Client: Which surface of the target does this binder cover? The target is the DUF6984 domain-containing protein from Microbacterium, and the binder is a minibinder of 86 residues.
Target sequence: MCAGRSREGFREIRAEEAALLERLLAREFPGSAELREQLRTITLAEIDADGSLRLSTRSSVRAAVGRRIPVEASYVDRDRVRVHLLLHVVDGYLDELEVLREDSGPIMSRPADQAELDFDQA
Starting binder sequence: VSYSLEELAEAIEKKLEALKKAYEAYQNGDYEKFEEYFSQVDESDFEILEEAVEEAEKQGDERLARRLFSIALRFYFLLKAIKAAQ

Predicted structure:
């Protein structure tokens, strides 16, 4: 019988990861305050080579977000290809930070190292 | 036809790999390989994927809708990169 792995592989958030998620959640939108509260008890697991993170909160505070990906941000990588950050919310809880590069090539500069992020209006 | 939306996602992810290889081939000037890989993907794949996102949303399966939307977005950006390169 295989044990469930939803908690296996999760670790404490690092300072740079917390800062990045705080930047993504700094804007006001429906549910944003609740998501910021969820961040206070977040743990995470690395899920791909691009640096995408599975998120798990111990908060019971559900966020009433208006869309399943309430935050989209991006930056230009060293070779001028854009990298996108998509914050997924499932059932009102932080679920994943997805990191993707537009051409699916390897990411050259980390999201956490970016001084500025471009936020999607929609 | 009894394919699940999850099986569709897996099938389309393989086509994403082909599209990436097509882009790499084009950037390297290997236009025969470009055509070989690019021919594995067509416009209807994107349309089917967009409909699948809507269906997952109707079913209330937010996790699947998120996965399908992410695949669609990657498809969109790769196609744009290929068009811009030509």
């Amino acid at each position: 019988m295989c044990a469930g792995r939803s908690r296996e592989g999760f670790r404490e958030i690092r300072a740079e990861e917390a800062a990045l998620l705080e930047r993504l959640l700094a804007r006001e939108f429906p549910g944003s305050a609740e998501l910021r509260e969820q961040l206070r008890t977040i743990t995470l697991a690395e899920i791909d080579a691009d640096g995408s993170l599975r998120l798990s909160t111990r908060s019971s505070v559900r966020a009433a977000v208006g869309r399943r990906i309430p935050v989209e941000a991006s930056y230009v990588d060293r070779d001028r290809v854009r990298v996108h950050l998509l914050l997924h919310v499932v059932d009102g809880y932080l679920d994943e930070l997805e990191v993707l590069r537009e051409d699916s090539g390897p990411i050259m500069s980390r999201p956490a190292d970016q001084a500025e992020l471009d936020f999607d209006q929609a | 036809v009894s394919y699940s939306l999850e099986e569709l996602a897996e099938a389309i992810e393989k086509k994403l790999e082909a599209l990436k290889k097509a882009y790499e081939a084009y950037q390297n000037g290997d236009y025969e390989k470009f055509e070989e890989y690019f021919s594995q993907v067509d416009e209807s794949d994107f349309e089917i994927l967009e409909e699948a996102v809507e269906e997952a949303e109707k079913q209330g399966d937010e996790r699947l809708a998120r996965r399908l939307f992410s695949i669609a977005l990657r498809f969109y950006f790769l196609l744009k990169a290929i068009k811009a390169a030509q």

Consultant: It covers a face of beta strands and the loops beside them. The target's strands offer Arg54, His84, Leu86, His88, Val90, Asp95, Glu98 and Leu100, while its loops add Arg68, Ile69, Asp91, Glu102, Asp103 and Ser104. So the surface mixes greasy patches with charges of both signs. Most of the binder's contacts come from its helix 4, with a few from helices 1 and 3. Everything here is computed: a structure prediction model's scoring of the interface, not a laboratory measurement, decides whether a swap counts as better or worse. Whether any of these designs really binds is unknown.

Client: The starting design is our first reference, then. Take serine 70 to leucine, on helix 4, where the binder's Ser70 hydrogen-bonds to the target's Glu98. Is that something I'd regret ordering, binding-wise?

Consultant: Probably; binding is predicted to get worse, so the starting design remains the reference. The model finds no pose for this candidate that it trusts, so there are no new contacts to read. A likely reason is that leucine is greasy and can't hydrogen-bond to Glu98 through its side chain.

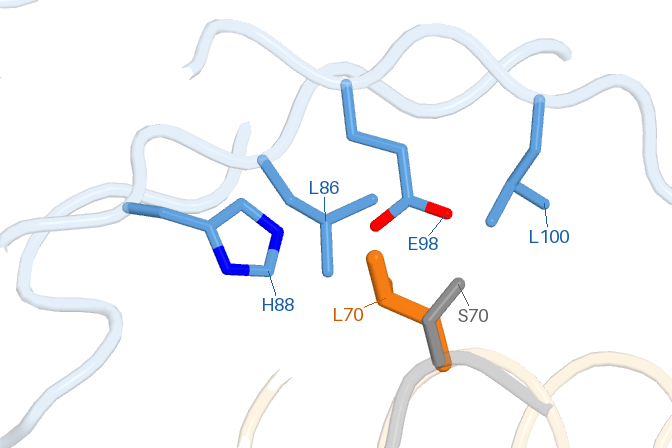
Serine 70 to leucine laid onto the earlier design's pose, with the old side chain gray, the new one orange, and the target's Leu86, His88, Glu98 and Leu100 blue. The close-ups each come from a single predicted structure, whose polar contacts are dashed; the description keeps to bonds found in a majority of the models.

Client: Next, phenylalanine 69 to tryptophan, also on helix 4. The binder's Phe69 rests against the target's Ile69. Does the swap help or harm?

Consultant: It harms the predicted binding, and the reference stays as it was. Again the model settles on no reliable pose, so the contacts can't explain the result. Tryptophan is also aromatic but bulkier, and the extra size may be what this spot can't take.

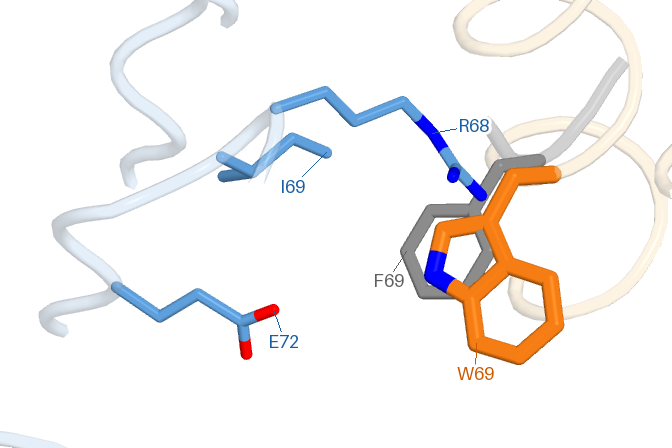
Phenylalanine 69 to tryptophan laid onto the earlier design's pose, with the target's Arg68, Ile69 and Glu72.

Client: Had the designers chosen arginine 66 to serine, would the binder have held on more firmly? In helix 4, Arg66 pairs with the target's Asp95 and Glu96 and lies against its His88, but it also sits near another positive charge, the target's Arg54.

Consultant: Yes, much more firmly, by prediction. This candidate becomes the new reference, so Ser66 is carried forward. Ser66 hydrogen-bonds to the target's Arg68 and His88 and still lies against His88. Elsewhere, the binder's Glu62 now reaches the target's Val90, while Lys20 loses a hydrogen bond to the backbone of Ser104. The gain comes despite two lost salt bridges, perhaps because a positive charge no longer crowds Arg54.

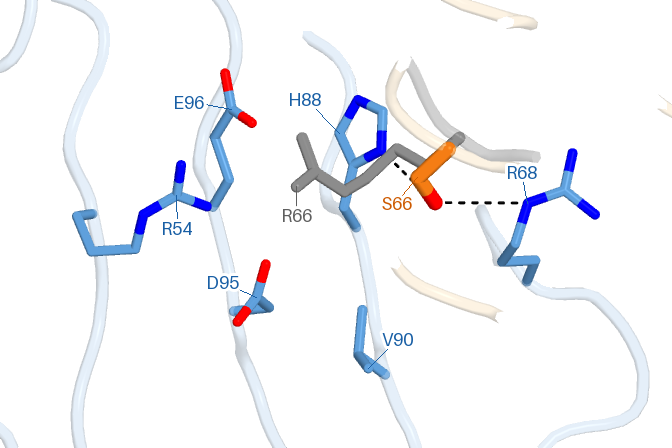
Arginine 66 to serine, with the target's Arg54, Arg68, His88, Val90, Asp95 and Glu96.

Client: Gain, loss or no change from phenylalanine 77 to methionine? In the reference, Phe77 on helix 4 packs against the target's His84, Leu100 and Glu102.

Consultant: A large predicted loss, so the Ser66 design stays the reference. Met77 keeps His84 and Glu102 but no longer packs on Leu100, and Ser66 loses its hydrogen bond to Arg68. Methionine is greasy too, but it has no aromatic ring, which may be what this spot misses.

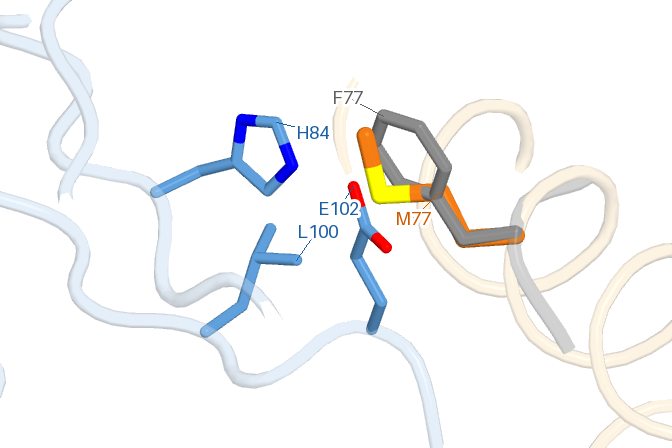
Phenylalanine 77 to methionine, with the target's His84, Leu100 and Glu102.

Client: Suppose lysine 58 to glutamate were introduced. Lys58 is on helix 3 and has no steady contact with the target.

Consultant: Probably little change at all in predicted binding, and the reference stands. Glu58 finds no steady contact either. Even a reversed charge seems to matter little this far from the target.

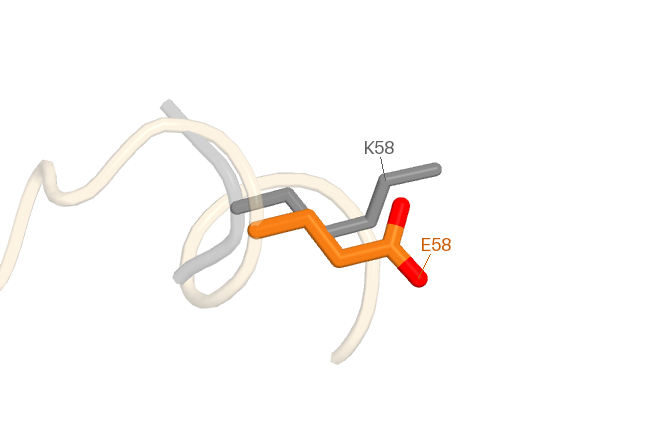
Lysine 58 to glutamate, with no target residue close enough to be drawn.

Client: How would alanine 52 to glycine, also on helix 3, change the engagement? Ala52 makes no steady contact with the target.

Consultant: It is expected to leave engagement unchanged, and the reference carries on without it. Gly52 touches nothing on the target. Glycine generally makes a helix more flexible, but no cost of that shows in the prediction.

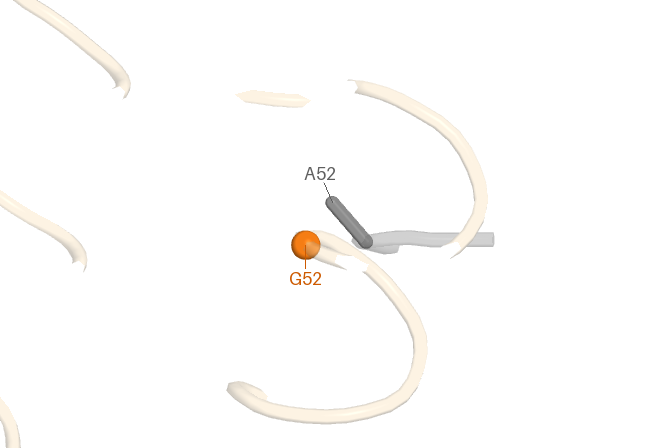
Alanine 52 to glycine, with no target residue close enough to be drawn.

Client: Then glutamate 57 to lysine. On helix 3, Glu57 forms a salt bridge with the target's Arg68. Would I regret ordering it?

Consultant: Probably, since predicted binding gets worse; the reference keeps Glu57. Lys57 puts a positive charge close to Arg68, which is also positive, so repulsion likely replaces attraction. The binder's Ser66 also loses its contacts with the target's His88.

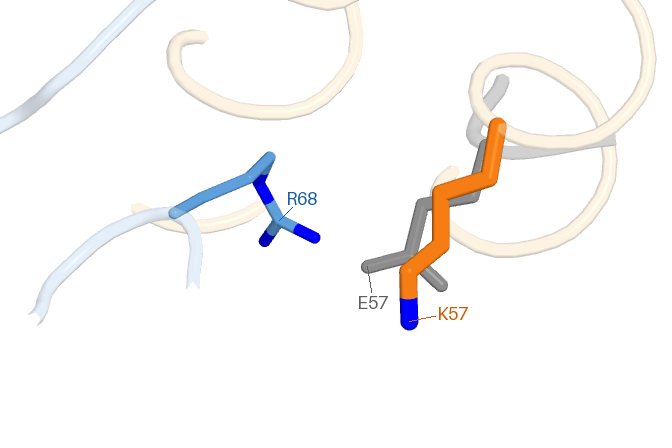
Glutamate 57 to lysine, with the target's Arg68.

Client: Tell me plainly about leucine 64 to methionine. Leu64 is on helix 4 but has no steady contact with the target.

Consultant: Neither help nor harm, really, according to the model, so the reference is unchanged. Met64 makes no steady contact either. One greasy side chain replaces another away from the target, which fits a flat result.

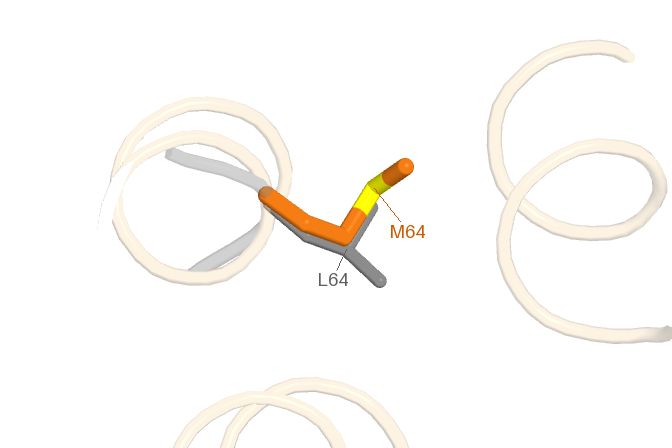
Leucine 64 to methionine, with no target residue close enough to be drawn.

Client: Back to position 77, with phenylalanine to tyrosine. Phe77 packs on the target's His84, Leu100 and Glu102. Would the binder hold on more firmly?

Consultant: No, about as firmly as before, by prediction, and Phe77 stays in the reference. Tyr77 packs on the same three target residues. It keeps the aromatic ring, and the added hydroxyl seems to bring neither benefit nor cost.

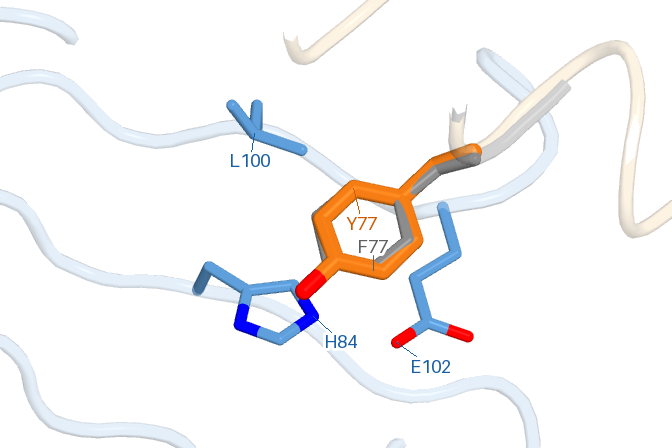
Phenylalanine 77 to tyrosine, with the target's His84, Leu100 and Glu102.

Client: Gain, loss or no change from arginine 63 to lysine? Arg63, on helix 4, forms a salt bridge with the target's Asp95.

Consultant: No change is predicted, and the reference keeps Arg63. Lys63 holds the salt bridge with Asp95 and packs on Val90, though it sits near the like-charged Arg54. Ser66 loses its hydrogen bond to Arg68. Since lysine is also positive, keeping the pairing with Asp95 probably matters most.

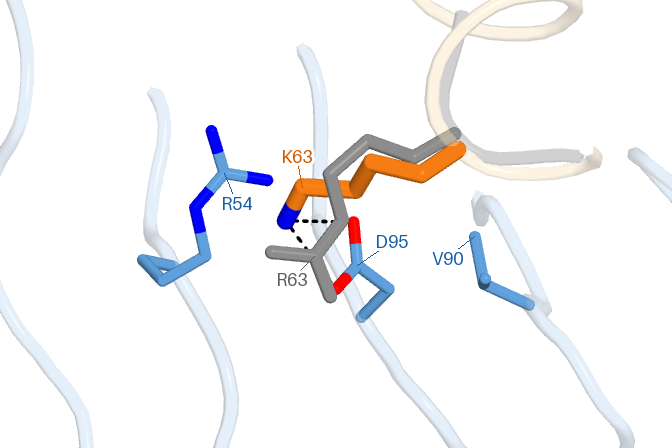
Arginine 63 to lysine, with the target's Arg54, Val90 and Asp95.

Client: Suppose glutamate 57, which pairs with the target's Arg68, became aspartate instead. What would happen?

Consultant: Probably little change in predicted binding, and the reference is kept. Asp57 still forms the salt bridge with Arg68, though Ser66 again loses its hydrogen bond to that same arginine. The negative charge is kept on a shorter side chain, and that appears to be enough.

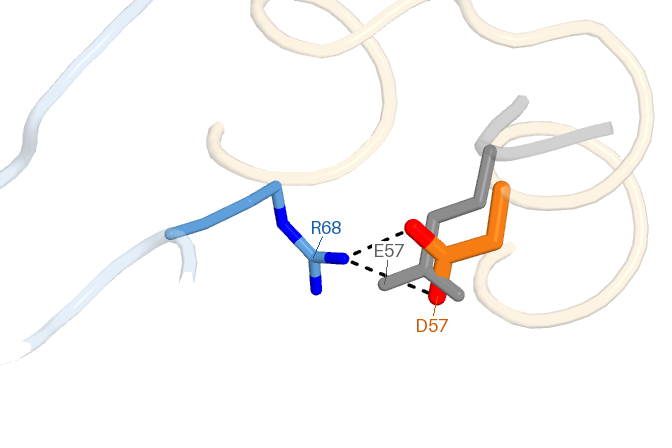
Glutamate 57 to aspartate, with the target's Arg68.

Client: How would glutamate 62 to alanine change the engagement? On helix 4, Glu62 packs on the target's Val90 and hydrogen-bonds to the backbone of Asp91, though its own negative charge lies close to that of Asp91.

Consultant: It is predicted to weaken engagement, so the reference retains Glu62. Ala62 makes only marginal contact with the target's Arg68, Val90 and Asp91. Nearby, Ala65 comes away from Arg68, and Ser66 loses its contacts with Arg68 and His88. Alanine is small and can't make the side-chain hydrogen bond, which seems to cost more than easing the like charges gains.

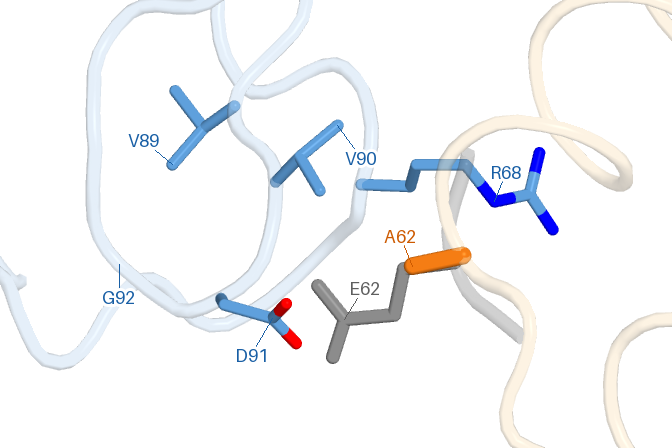
Glutamate 62 to alanine, with the target's Arg68, Val89, Val90, Asp91 and Gly92.

Client: Is arginine 74 to leucine something I'd regret ordering? Arg74, on helix 4, pairs with the target's Glu98, hydrogen-bonds to the backbone of Val99 and packs on Leu100.

Consultant: Very probably; predicted binding gets far worse, and the reference keeps Arg74. The model offers no pose it can stand behind, so the new contacts are unknown. Leucine might suit Leu100, but it has no charge to offer Glu98, and that is the likeliest reason.

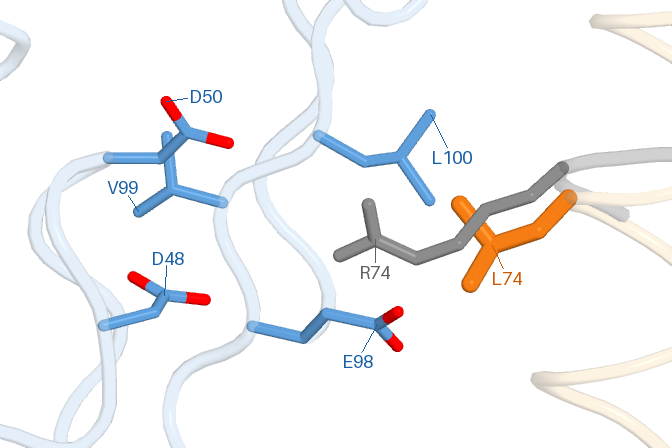
Arginine 74 to leucine, with the target's Asp48, Asp50, Glu98, Val99 and Leu100.

Client: Does phenylalanine 69 to methionine help or harm? Phe69 still packs on the target's Ile69 in the reference.

Consultant: It harms the predicted binding, so Phe69 stays. Met69 only grazes Ile69. Ser66 loses its hydrogen bond to Arg68, and the binder's Leu73 no longer packs on the target's Leu86. Methionine is greasy but not aromatic, so it may fill this spot less well.

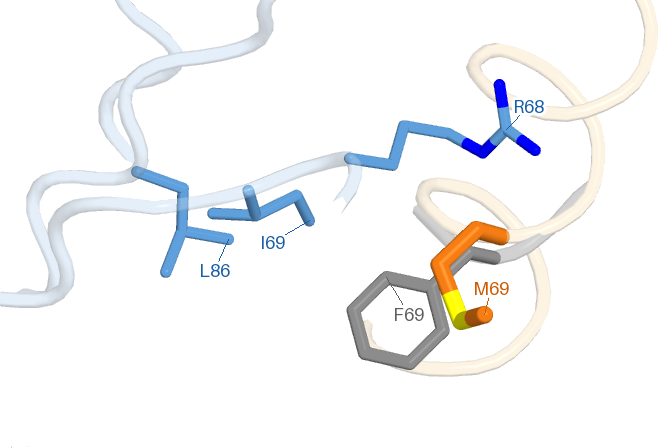
Phenylalanine 69 to methionine, with the target's Arg68, Ile69 and Leu86.

Client: Had the designers chosen isoleucine 12 to methionine, on helix 1, would the binder have held on more firmly? Ile12 has no steady contact with the target.

Consultant: Yes, more firmly, by prediction. This candidate becomes the reference, now carrying both Ser66 and Met12. Yet Met12 has no steady contact with the target either, so the contacts don't explain the gain.

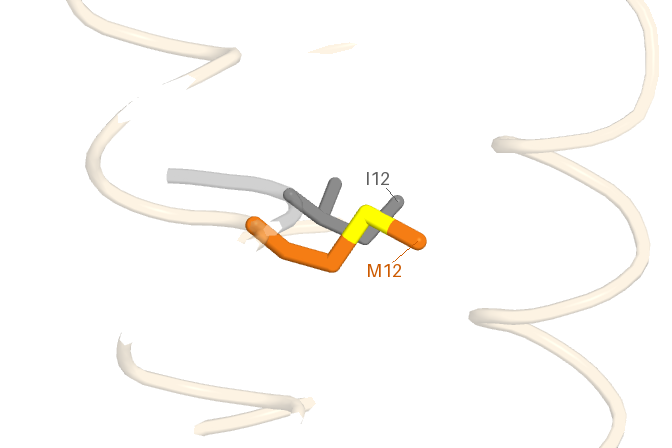
Isoleucine 12 to methionine, with no target residue close enough to be drawn.

Client: Gain, loss or no change from glutamine 27 to lysine? Gln27 is on helix 1, with no steady contact with the target.

Consultant: No change is predicted, and the reference keeps Gln27. Lys27 makes no steady contact, so the added positive charge has no clear partner on the target.

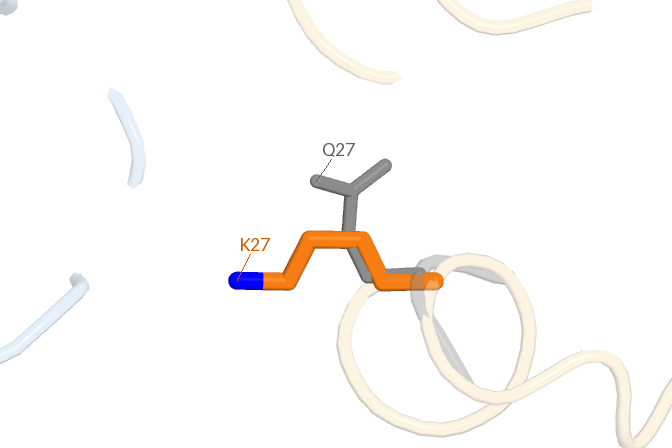
Glutamine 27 to lysine, with no target residue close enough to be drawn.

Client: Suppose lysine 80 to arginine were introduced. Lys80 is on helix 4 and makes no steady contact with the target.

Consultant: Probably little change in predicted binding, so the reference stays put. Arg80 does gain a salt bridge with the target's Glu102, a sensible pairing of opposite charges, but the prediction gives it no clear credit. The contacts don't say why.

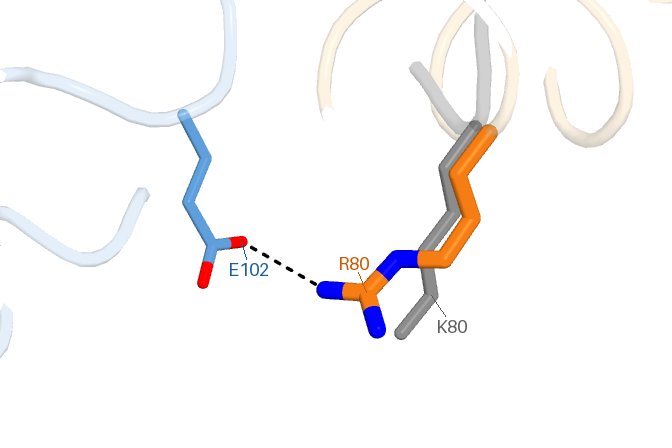
Lysine 80 to arginine, with the target's Glu102.

Client: How would phenylalanine 77 to tryptophan change the engagement? Phe77 packs on the target's His84, Leu100 and Glu102.

Consultant: It is predicted to leave engagement unchanged, and Phe77 remains in the reference. Trp77 packs on His84 and Glu102 but not on Leu100. Methionine lost Leu100 too and fared far worse, so that contact alone can't be decisive. The aromatic ring is the likelier requirement.

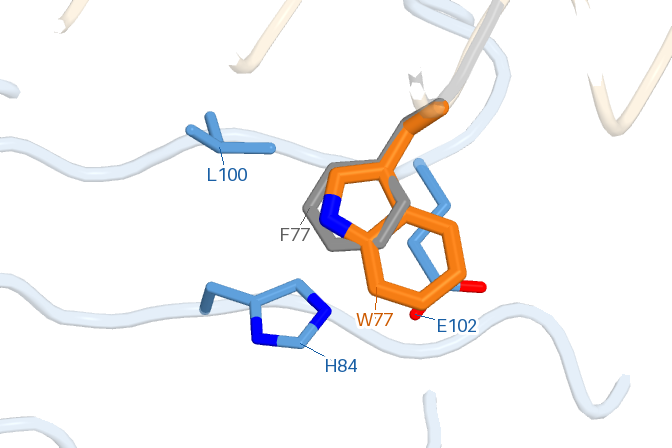
Phenylalanine 77 to tryptophan, with the target's His84, Leu100 and Glu102.

Client: And lysine 58 to glutamate, now that the reference carries Met12? Lys58 still has no steady contact with the target. Would I regret it?

Consultant: Not really; predicted binding is unchanged, as it was before Met12 came in, and the reference is kept. Glu58 again finds no steady partner, in line with a position that sits clear of the target.

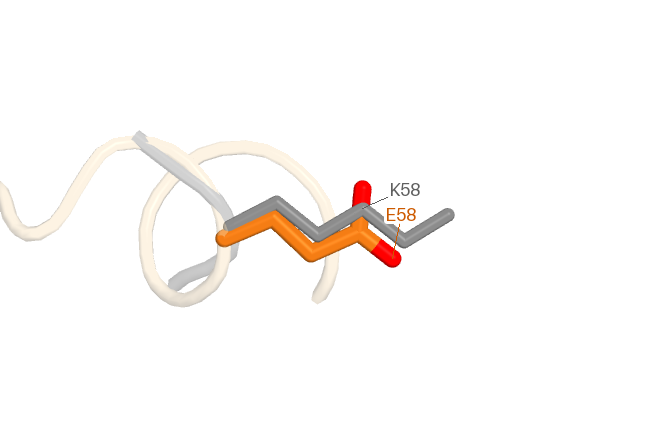
Lysine 58 to glutamate in the design carrying Met12, with no target residue close enough to be drawn.

Client: Which design is the overall best, then?

Consultant: The starting design with two swaps, arginine 66 to serine and isoleucine 12 to methionine. It is predicted to bind far better than the start.
Final binder sequence: VSYSLEELAEAMEKKLEALKKAYEAYQNGDYEKFEEYFSQVDESDFEILEEAVEEAEKQGDERLASRLFSIALRFYFLLKAIKAAQ

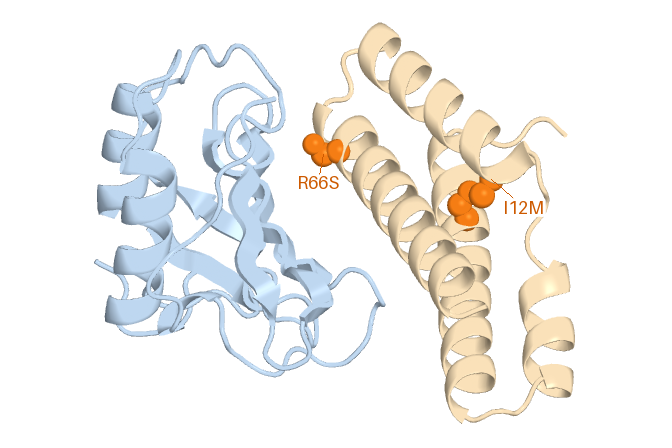
The whole final complex, with the target pale blue, the binder pale orange, and the side chains that differ from the start shown as orange spheres.

Client: So what does this target want from a binder?

Consultant: The predictions favor a helix 4 that matches the target's surface residue by residue. Position 77 wants an aromatic ring against His84 and Glu102: phenylalanine, tyrosine and tryptophan score alike, while methionine falls far behind. Position 69, against Ile69, is stricter, with phenylalanine favored over both tryptophan and methionine.

Charges need to face their opposites. Position 74 favors arginine, near Glu98, over leucine. Position 63 accepts arginine or lysine opposite Asp95. Position 57 accepts glutamate or aspartate opposite Arg68, but not lysine. Position 62 favors glutamate over alanine, most likely for its reach to Val90 and the backbone of Asp91.

Small polar side chains suit two places: serine at 70, beside Glu98, rather than leucine, and serine at 66, beside His88, rather than arginine. Avoid placing a positive charge by Arg68, and be wary of one by Arg54, though Lys63 seems tolerated there.

Client: And the rest?

Consultant: Positions 27, 52, 58, 64 and 80 tolerate the swaps tried, so they look like poor places to seek tighter predicted binding. Methionine at 12 is favored over isoleucine for reasons the contacts don't show, so treat it as an observation, not a rule. Lys20, Tyr23, Leu73 and Leu78 also touch the target, but no swap tests them, so their importance remains open.